The target was a DUF4326 domain-containing protein from Devosiaceae, with the sequence: MRPARIVLSRRAGFDLQAISHALNGLPAQSVARPGPWGNPFTIDAVAEETGLDRAAAQVEAVVRHARWMRGEIEADRPRPPLEKIRTVLKGKNLACWCREGTPCHVETLIKLAND

The starting design was an 80-residue minibinder: SRRALRRAMRNGFRQMNFEEMEEIGQFYEEARQRNERRMARMGDDEPSPEFDRMLDEIEDAYEREDPEELLRLIDELANQ

The predicted pose of the binder on its target:
């Protein structure tokens, strides 16, 4: 099965589930903030802390999210239990605001839920 | 309950269990979808400046861990 990444939109008429079903027949789940699946390492906070430009800070934020998911570092939000990732997110397309072609924790969650 | 969720957030977002975080996520997603349907009925495919402002304010309240403002803004979004 091929769960895919979807980019959320603020445009009126955006229908996440309709887009998801049209893409590959799977239901969708937003993993954006606020909410239980969001990346607690924001690009802005990483950039401010490290001095990295925005593109590099985005890469770092995704790297930190992956480390957090592995238990290597802590965050200010509860870590999703692996069992919840595998029961709630498995077989769903995952969506976030990150622009297409840029790094996103969506990819980490797709792998954890479906591999 | 909304009251229990507000109390949990006041104790610190890091102290919340995952199920409480799921409840925030569901509350926000329902509000956002209601607002999107409302805007679609207006016949304009561009978001209103108010919608954009509210999404930004919700993110900020979440980052600041301000439970009263977060819940108020989500409820306002649902009823716009």
């Amino acid at each position: 099965m091929r769960p895919a990444r979807i980019v959320l939109s603020r445009r009126a008429g955006f229908d996440l589930q309709a887009i998801s079903h049209a893409l590959n027949g799977l239901p969708a789940q937003s993993v954006a903030r606020p909410g239980p699946w969001g990346n607690p390492f924001t690009i802005d906070a990483v950039a401010e802390e490290t001095g990295l430009d925005r593109a590099a800070a985005q890469v770092e934020a995704v790297v930190r999210h992956a480390r957090w998911m592995r238990g290597e570092i802590e965050a200010d939000r509860p870590r999703p239990p692996l069992e919840k990732i595998r029961t709630v997110l498995k077989g769903k397309n995952l969506a976030c605001w990150c622009r297409e072609g840029t790094p996103c924790h969506v990819e980490t969650l797709i792998k954890l839920a479906n591999d | 309950s909304r009251r229990a969720l507000r109390r949990a957030m006041r104790n610190g977002f890091r102290q919340m269990n995952f199920e409480e975080m799921e409840e925030i996520g569901q509350f926000y997603e329902e509000a956002r979808q209601r607002n999107e349907r409302r805007m679609a009925r207006m016949g304009d495919d561009e978001p209103s400046p108010e919608f954009d402002r509210m999404l930004d304010e919700i993110e900020d309240a979440y980052e600041r861990e301000d439970p009263e403002e977060l819940l108020r803004l989500i409820d306002e979004l649902a009823n716009q």

The site consisted mostly of target loops rich in proline and arginine. Binder helix 2 laid Phe18, Met21 and Tyr28 across a patch that included target Pro34, Pro36, Trp37 and Pro78. Acidic residues of helix 3 paired with target Arg10 and Arg33, while binder Phe13, Tyr62 and Glu65 gathered around target Arg77. All structures and binding effects were predicted by computation, and none was measured experimentally. Each variant was built on and compared with the template, meaning the best design up to that point.

Variant 1 combined p.Glu29Gln, p.Tyr62Phe and p.Glu65Pro and gave a large predicted loss. It could not be placed reliably on the target. In the template, binder Tyr62 hydrogen-bonded to target Arg77 and binder Glu65 formed a salt bridge with it, whereas binder Glu29 only grazed target Ser30. Removing both the hydroxyl and the carboxylate beside this arginine was a plausible cause.

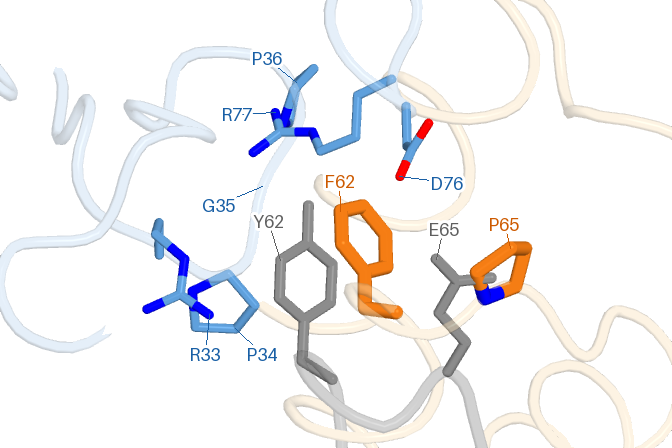
Mutations p.Tyr62Phe and p.Glu65Pro near target Arg33, Pro34 and Arg77, with old side chains in gray, new ones in orange and target residues in blue. Dashes in these pictures mark polar contacts in a single prediction; some don't hold up in repeat predictions, and the text doesn't count them.

With p.Asp56Tyr and p.Glu63Trp, variant 2 had much lower predicted affinity. The two helix 3 acids had formed salt bridges with target Arg10 and Arg33, respectively. No dependable binding mode emerged, so lost charge could not be distinguished from added aromatic bulk.

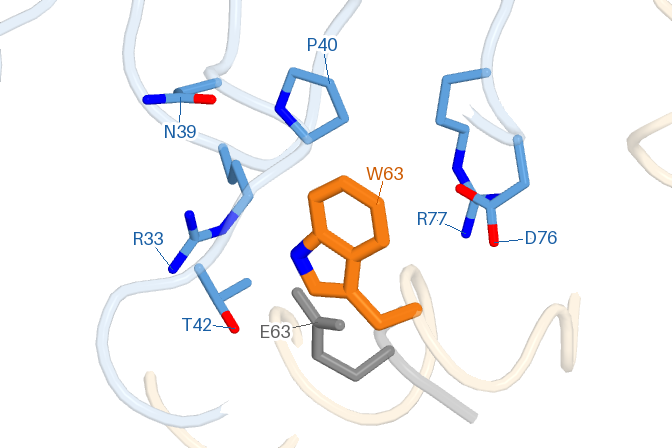
Mutation p.Glu63Trp beside target Arg33, Thr42 and Arg77.

Variant 3, carrying p.Glu22Pro and p.Glu59Met, was predicted to destabilize the complex severely. Its position on the target was uncertain. The mutations removed acids that had paired with target Lys84 and Arg33, and proline, which lacks a backbone amide hydrogen, may also have disturbed helix 2.

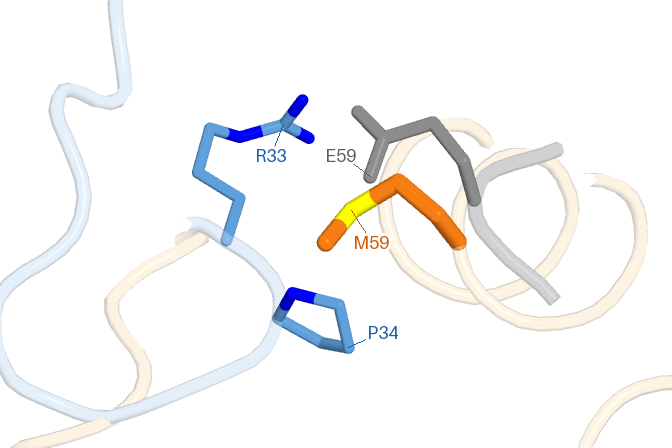
Mutation p.Glu59Met, overlaid on the template's pose, with target Arg33 and Pro34.

Variant 4 introduced p.Phe13Asp, p.Asn17Tyr and p.Glu59Trp and came out far behind in the prediction. Binder Phe13 had rested against target Arg77, and binder Asn17 had only brushed target Pro78. Losing the Phe13 ring or the salt bridge from binder Glu59 to target Arg33 could have mattered, but there was no trustworthy complex to inspect.

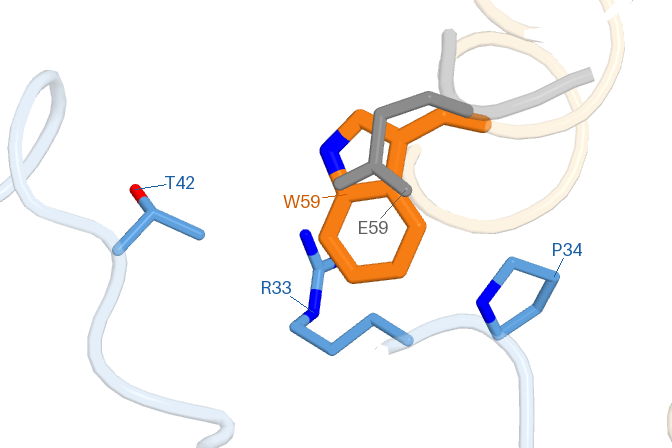
Mutation p.Glu59Trp, superimposed on the template's pose, near target Arg33, Pro34 and Thr42.

In variant 5, p.Phe13Arg and p.Phe18Ala produced a large predicted loss, with no well-defined binding mode. Binder Phe18 had nestled among target Pro36, Trp37, Pro80, Pro81 and Lys84, a surface that a methyl group could hardly cover. The new Arg13 may additionally have been repelled by target Arg77.

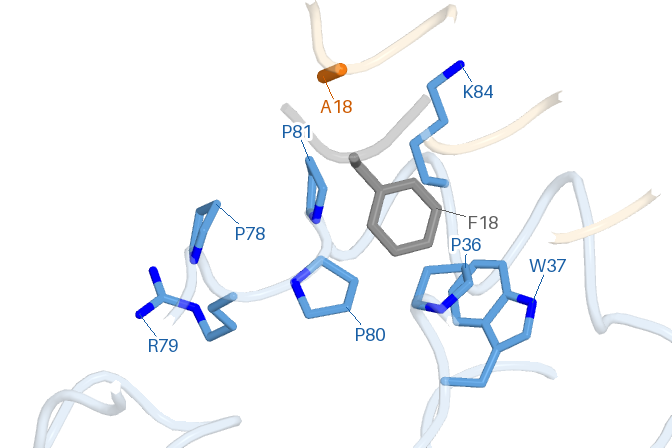
Mutation p.Phe18Ala among target Pro36, Trp37, Pro80, Pro81 and Lys84.

Variant 6 paired p.Arg14Lys with p.Arg34Lys, and predicted affinity was essentially unchanged. Binder Arg14 had formed a salt bridge with target Asp76 and a hydrogen bond to the backbone of target Ala75. Lysine kept only a marginal contact, suggesting that these bonds contributed little. Binder position 34 made no stable contact in either form. Elsewhere, binder Glu36 came close to the like-charged target Asp15. The template was retained.

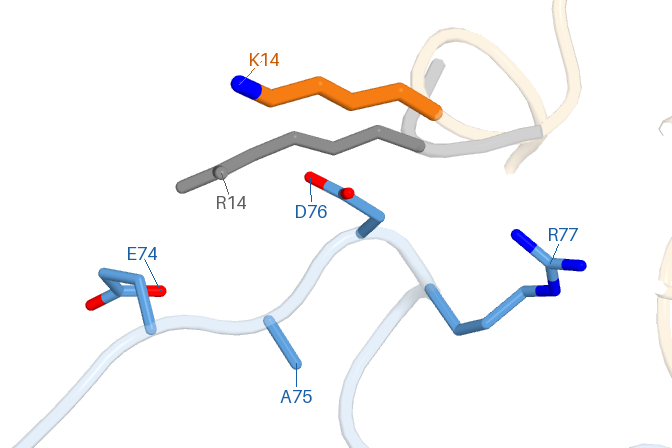
Mutation p.Arg14Lys next to target Ala75 and Asp76.

When p.Arg14His, p.Phe18Tyr and p.Glu63Trp were combined in variant 7, the modelled interface deteriorated sharply. The binder could not be positioned with confidence. Because the bonds of binder Arg14 had appeared dispensable, likelier causes were a new hydroxyl in the largely nonpolar patch around target Trp37, or the tryptophan beside target Arg33, shared with variant 2.

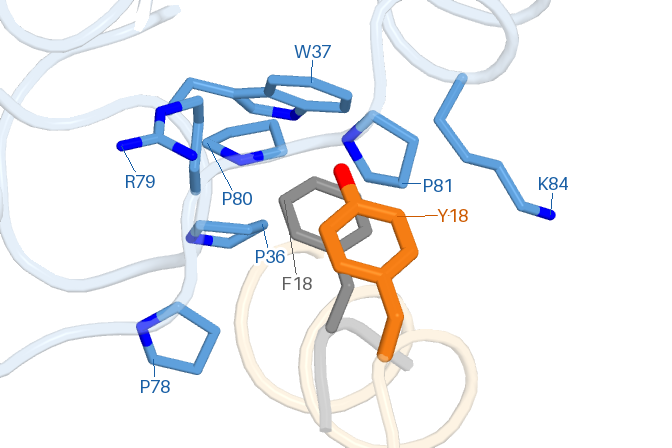
Mutation p.Phe18Tyr with target Pro36, Trp37, Pro81 and Lys84.

Variant 8 carried p.Glu36Gln alone and gave a large predicted gain. Binder Glu36, in helix 2, had scarcely reached target Ser9 and Phe14. Glutamine hydrogen-bonded to the backbone of target Ser9, Arg10 and Arg11, and its own backbone bonded to that of target Gly13. An amide can donate hydrogen bonds to backbone carbonyls, which a carboxylate cannot, and it may also have eased repulsion from target Asp15.

Further contacts appeared around it. Binder Arg32 packed against target Trp97, binder Glu46 paired with target Arg11, and binder Asp52 gained a backbone hydrogen bond to target Arg10. This variant became the template.

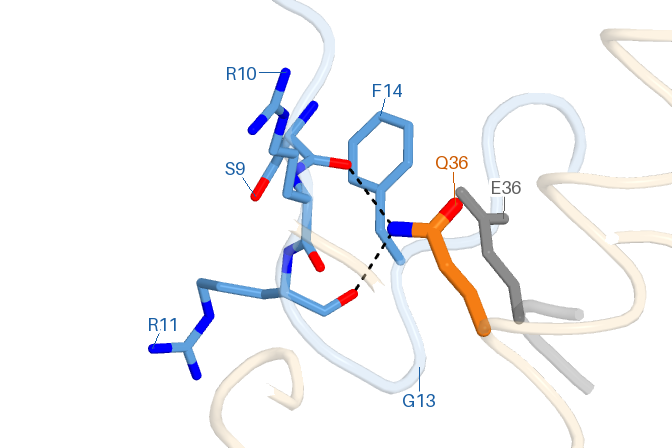
Mutation p.Glu36Gln beside target Ser9, Arg10, Arg11, Gly13 and Phe14.

Variant 9 changed the same position by p.Gln36Ala, and predicted affinity was much lower. Alanine lost the hydrogen bonds and only skimmed target Gly13 and Phe14. Contacts from binder Arg32, Asp45 and Ile58 also disappeared. Since alanine is neutral too, the benefit of glutamine apparently required its amide, beyond simple removal of a charge.

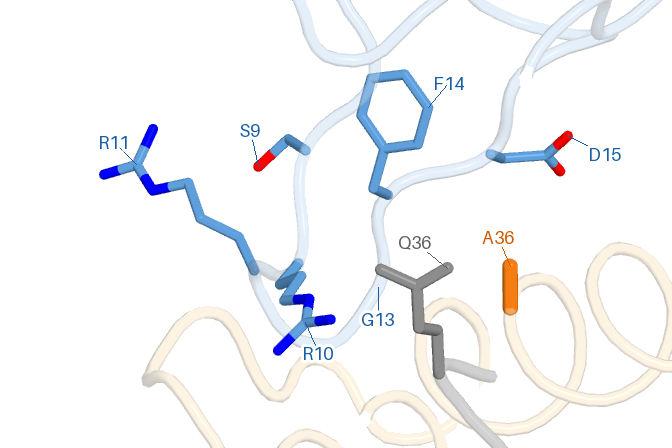
Mutation p.Gln36Ala near target Ser9, Arg10, Arg11, Gly13 and Phe14.

Together, p.Met21Asp and p.Tyr28Phe put variant 10 far behind in the prediction, without a reliable placement. Binder Met21 had covered target Gly35, Pro36 and Pro78, and binder Tyr28 had leaned on target Pro34. A short, charged side chain probably suited this nonpolar surface poorly, although the loss of the tyrosine hydroxyl was not tested separately.

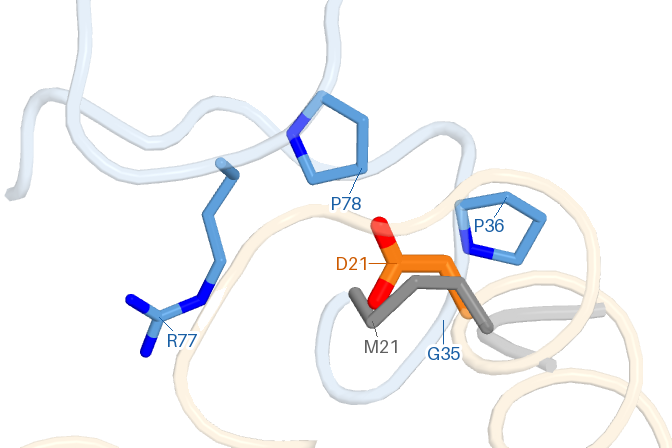
Mutation p.Met21Asp, laid onto the template's pose, with target Gly35, Pro36 and Pro78.

Variant 11 combined p.Met21Trp, p.Asp45Glu and p.Glu63Ser, and the modelled interface improved. Binder Trp21 spread over target Pro34, Pro36, Arg77 and Pro78, and binder Ile24 now reached target Pro34. In the binder loop, Glu45 preserved the salt bridge to target Arg11 and the backbone hydrogen bond with target Ala12. Binder Ser63 gave up the salt bridge to target Arg33, so that pairing was not essential here, and bulk seemed the likelier problem with the earlier Trp63. No single mutation could be credited, and all three entered the template.

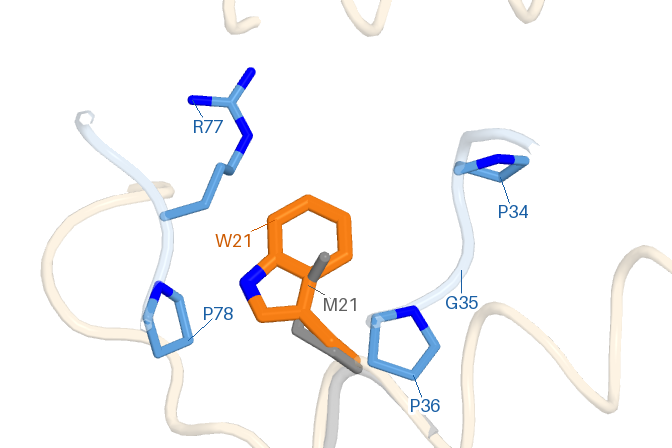
Mutation p.Met21Trp against target Pro34, Pro36, Arg77 and Pro78.

Variant 12, with p.Gly25Thr, p.Arg32Val and p.Pro47Gln, was predicted to destabilize the complex strongly. Binder Val32 and Gln47 lost their predecessors' packing against target Trp97 and Arg10. Binder Thr25 gained contact with target Gly35 and Pro36, but its helix neighbours Trp21, Ile24 and Glu29 each lost packing. A side chain in place of glycine may have held helix 2 away from the surface.

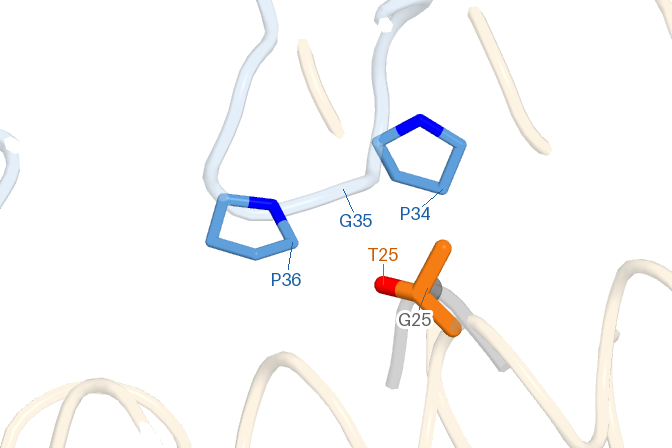
Mutation p.Gly25Thr facing target Pro34, Gly35 and Pro36.

The single mutation p.Ala40Tyr left variant 13 level with the template in the prediction. The ring, on helix 2, kept the contact with target Ala12 and extended it to target Gly13. Extra coverage of these small loop residues apparently added little, and the mutation was not carried forward.

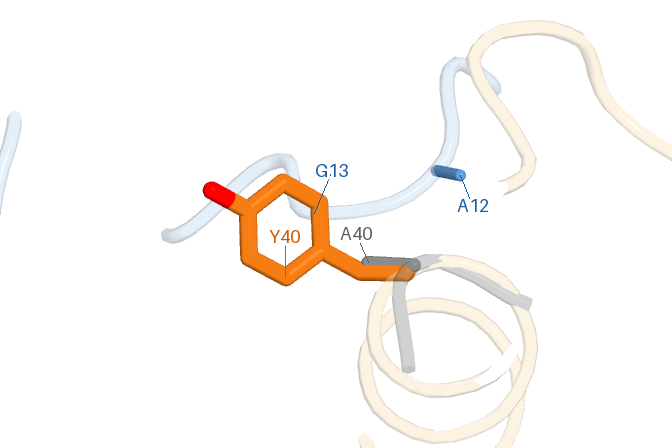
Mutation p.Ala40Tyr alongside target Ala12 and Gly13.

Variant 14 contained p.Phe18Trp, p.Glu46Asp and p.Asp52Gln and showed no clear predicted gain or loss. Binder Trp18 touched the same target residues as phenylalanine. The shorter Asp46 lost the salt bridge to target Arg11, while binder Gln52 replaced a salt bridge to target Arg10 with a hydrogen bond. Either each change was tolerated or their effects cancelled, and the template stayed unchanged.

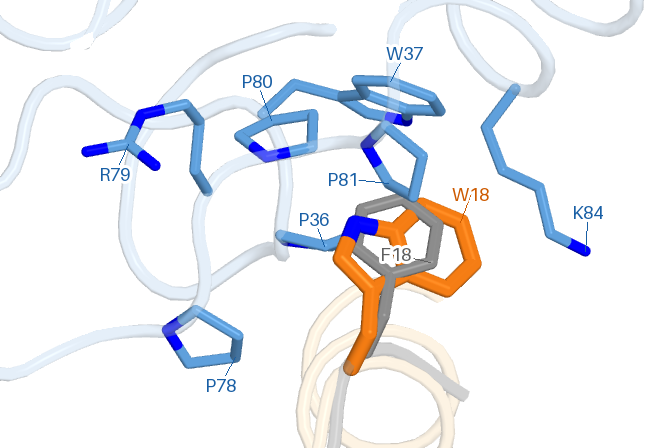
Mutation p.Phe18Trp amid target Pro36, Trp37, Pro80, Pro81 and Lys84.

For variant 15, which joined p.Phe13Tyr to the reversion p.Trp21Met, predicted affinity was higher. Binder Tyr13 still lay against target Arg77, and binder Met21 covered just target Pro36 and Pro78. Binder Ser63 gained a hydrogen bond to target Arg33, binder Leu55 reached target Trp97, and binder Glu19 replaced Glu22 as the partner of target Lys84. The contacts at the mutated positions did not explain the gain, but the broader footprint of tryptophan was evidently unnecessary. This variant became the template.

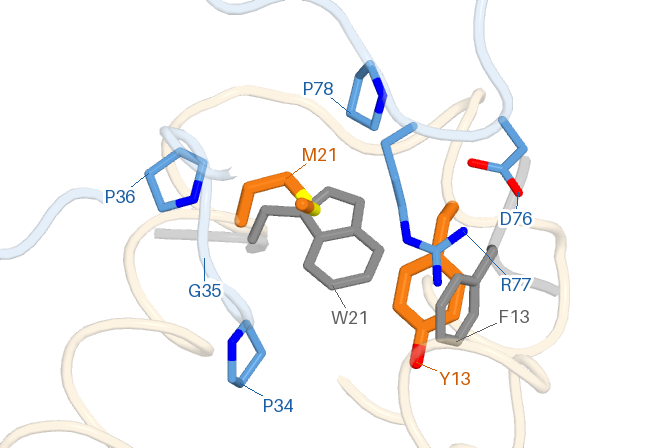
Mutations p.Trp21Met and p.Phe13Tyr with target Pro34, Pro36, Arg77 and Pro78.

Variant 16 shortened a loop side chain through p.Glu65Asp and came out behind in the prediction. Binder Glu65 had both packed against target Arg77 and formed a salt bridge with it, despite lying near the acidic target Asp76. Aspartate made only glancing contact with either. With charge conserved, the result pointed to the reach provided by one extra methylene group.

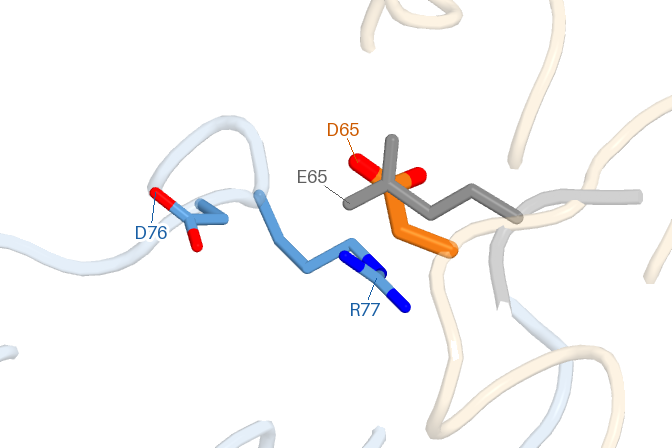
Mutation p.Glu65Asp beside target Asp76 and Arg77.

In variant 17, p.Met21Phe and p.Asp44Ala brought a predicted loss. Binder position 44 remained at the fringe of target Ala12. Binder Phe21 added contacts with target Gly35 and Arg77, but binder Ile24 lost its packing against target Pro34, as did binder Arg14 against target Asp76. The rigid ring may have fitted this template less well than flexible methionine, though its effect was not isolated.

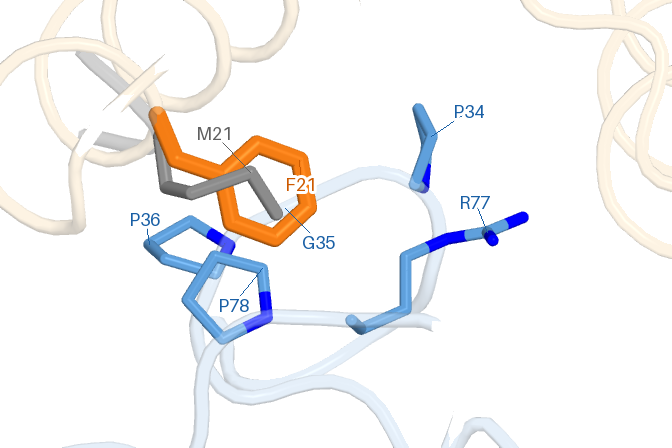
Mutation p.Met21Phe near target Gly35, Pro36, Arg77 and Pro78.

Variant 18 brought together p.Tyr28Val, p.Glu59Lys and p.Glu65Leu, and the modelled interface deteriorated greatly. Binder Val28 still touched target Pro34. Binder Lys59 and Leu65, however, lost the salt bridges to target Arg33 and Arg77, and the lysine set a positive charge against the former. Binder Tyr13 and Phe51 also lost packing. Poorer charge complementarity was the most plausible explanation.

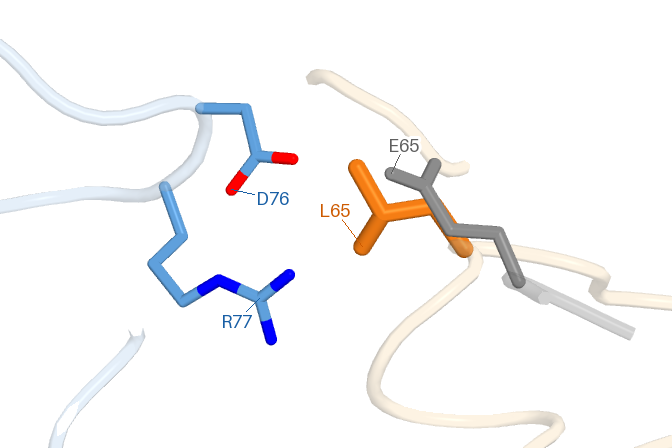
Mutation p.Glu65Leu next to target Asp76 and Arg77.

With p.Met39Arg, p.Glu46Phe and p.Ile58Ser, variant 19 had far lower predicted affinity. Binder Phe46 lost the salt bridge to target Arg11, and binder Ser58 hardly reached target Pro34. Binder Arg39 formed a hydrogen bond to the backbone of target Arg10, while binder Gln36 lost its bonds to target Arg10 and Arg11. The arginine may thus have competed with the glutamine for this loop. That, or the reduced packing at position 58, seemed more important than the salt bridge, whose loss variant 14 had tolerated.

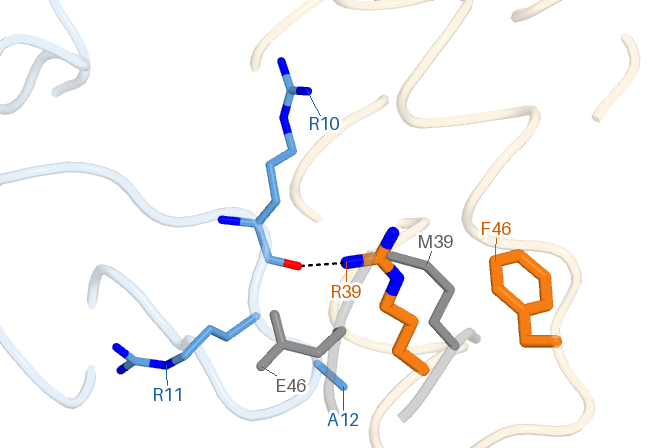
Mutations p.Met39Arg and p.Glu46Phe with target Arg10, Arg11 and Ala12.

The best design overall was variant 15, which had a confidently modelled interface and came out far ahead of the start in the prediction. It retained p.Phe13Tyr, p.Glu36Gln, p.Asp45Glu and p.Glu63Ser, giving the sequence: SRRALRRAMRNGYRQMNFEEMEEIGQFYEEARQRNQRRMARMGDEEPSPEFDRMLDEIEDAYSREDPEELLRLIDELANQ

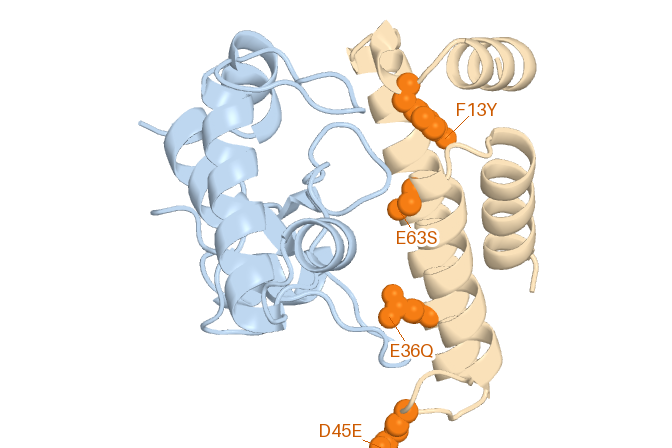
The final complex, with the target in pale blue, the binder in pale orange and side chains that differ from the start as orange spheres.

The predictions most clearly favored glutamine at binder position 36, where its amide bonded to the backbone of target Ser9 to Arg11 and neither glutamate nor alanine sufficed. A single mutation also supported glutamate over aspartate at position 65, facing target Arg77. Less directly, the combined mutations favored keeping binder Asp56 and Glu59 opposite target Arg10 and Arg33, and binder Tyr62 and an aromatic residue at position 13 around target Arg77. On the proline-rich patch, they favored a large aromatic group at binder position 18, a nonpolar one such as methionine at 21, glycine at 25 and isoleucine at 58. Binder position 63 accepted a small polar residue, whereas both variants with tryptophan there fared poorly.

The predictions argued against a charge on the nonpolar patch, a proline within helix 2, new positive charges beside the target arginines, and any mutation that disturbed the hydrogen bonds of binder Gln36. A larger side chain that merely touched more of the target gave no dependable predicted gain.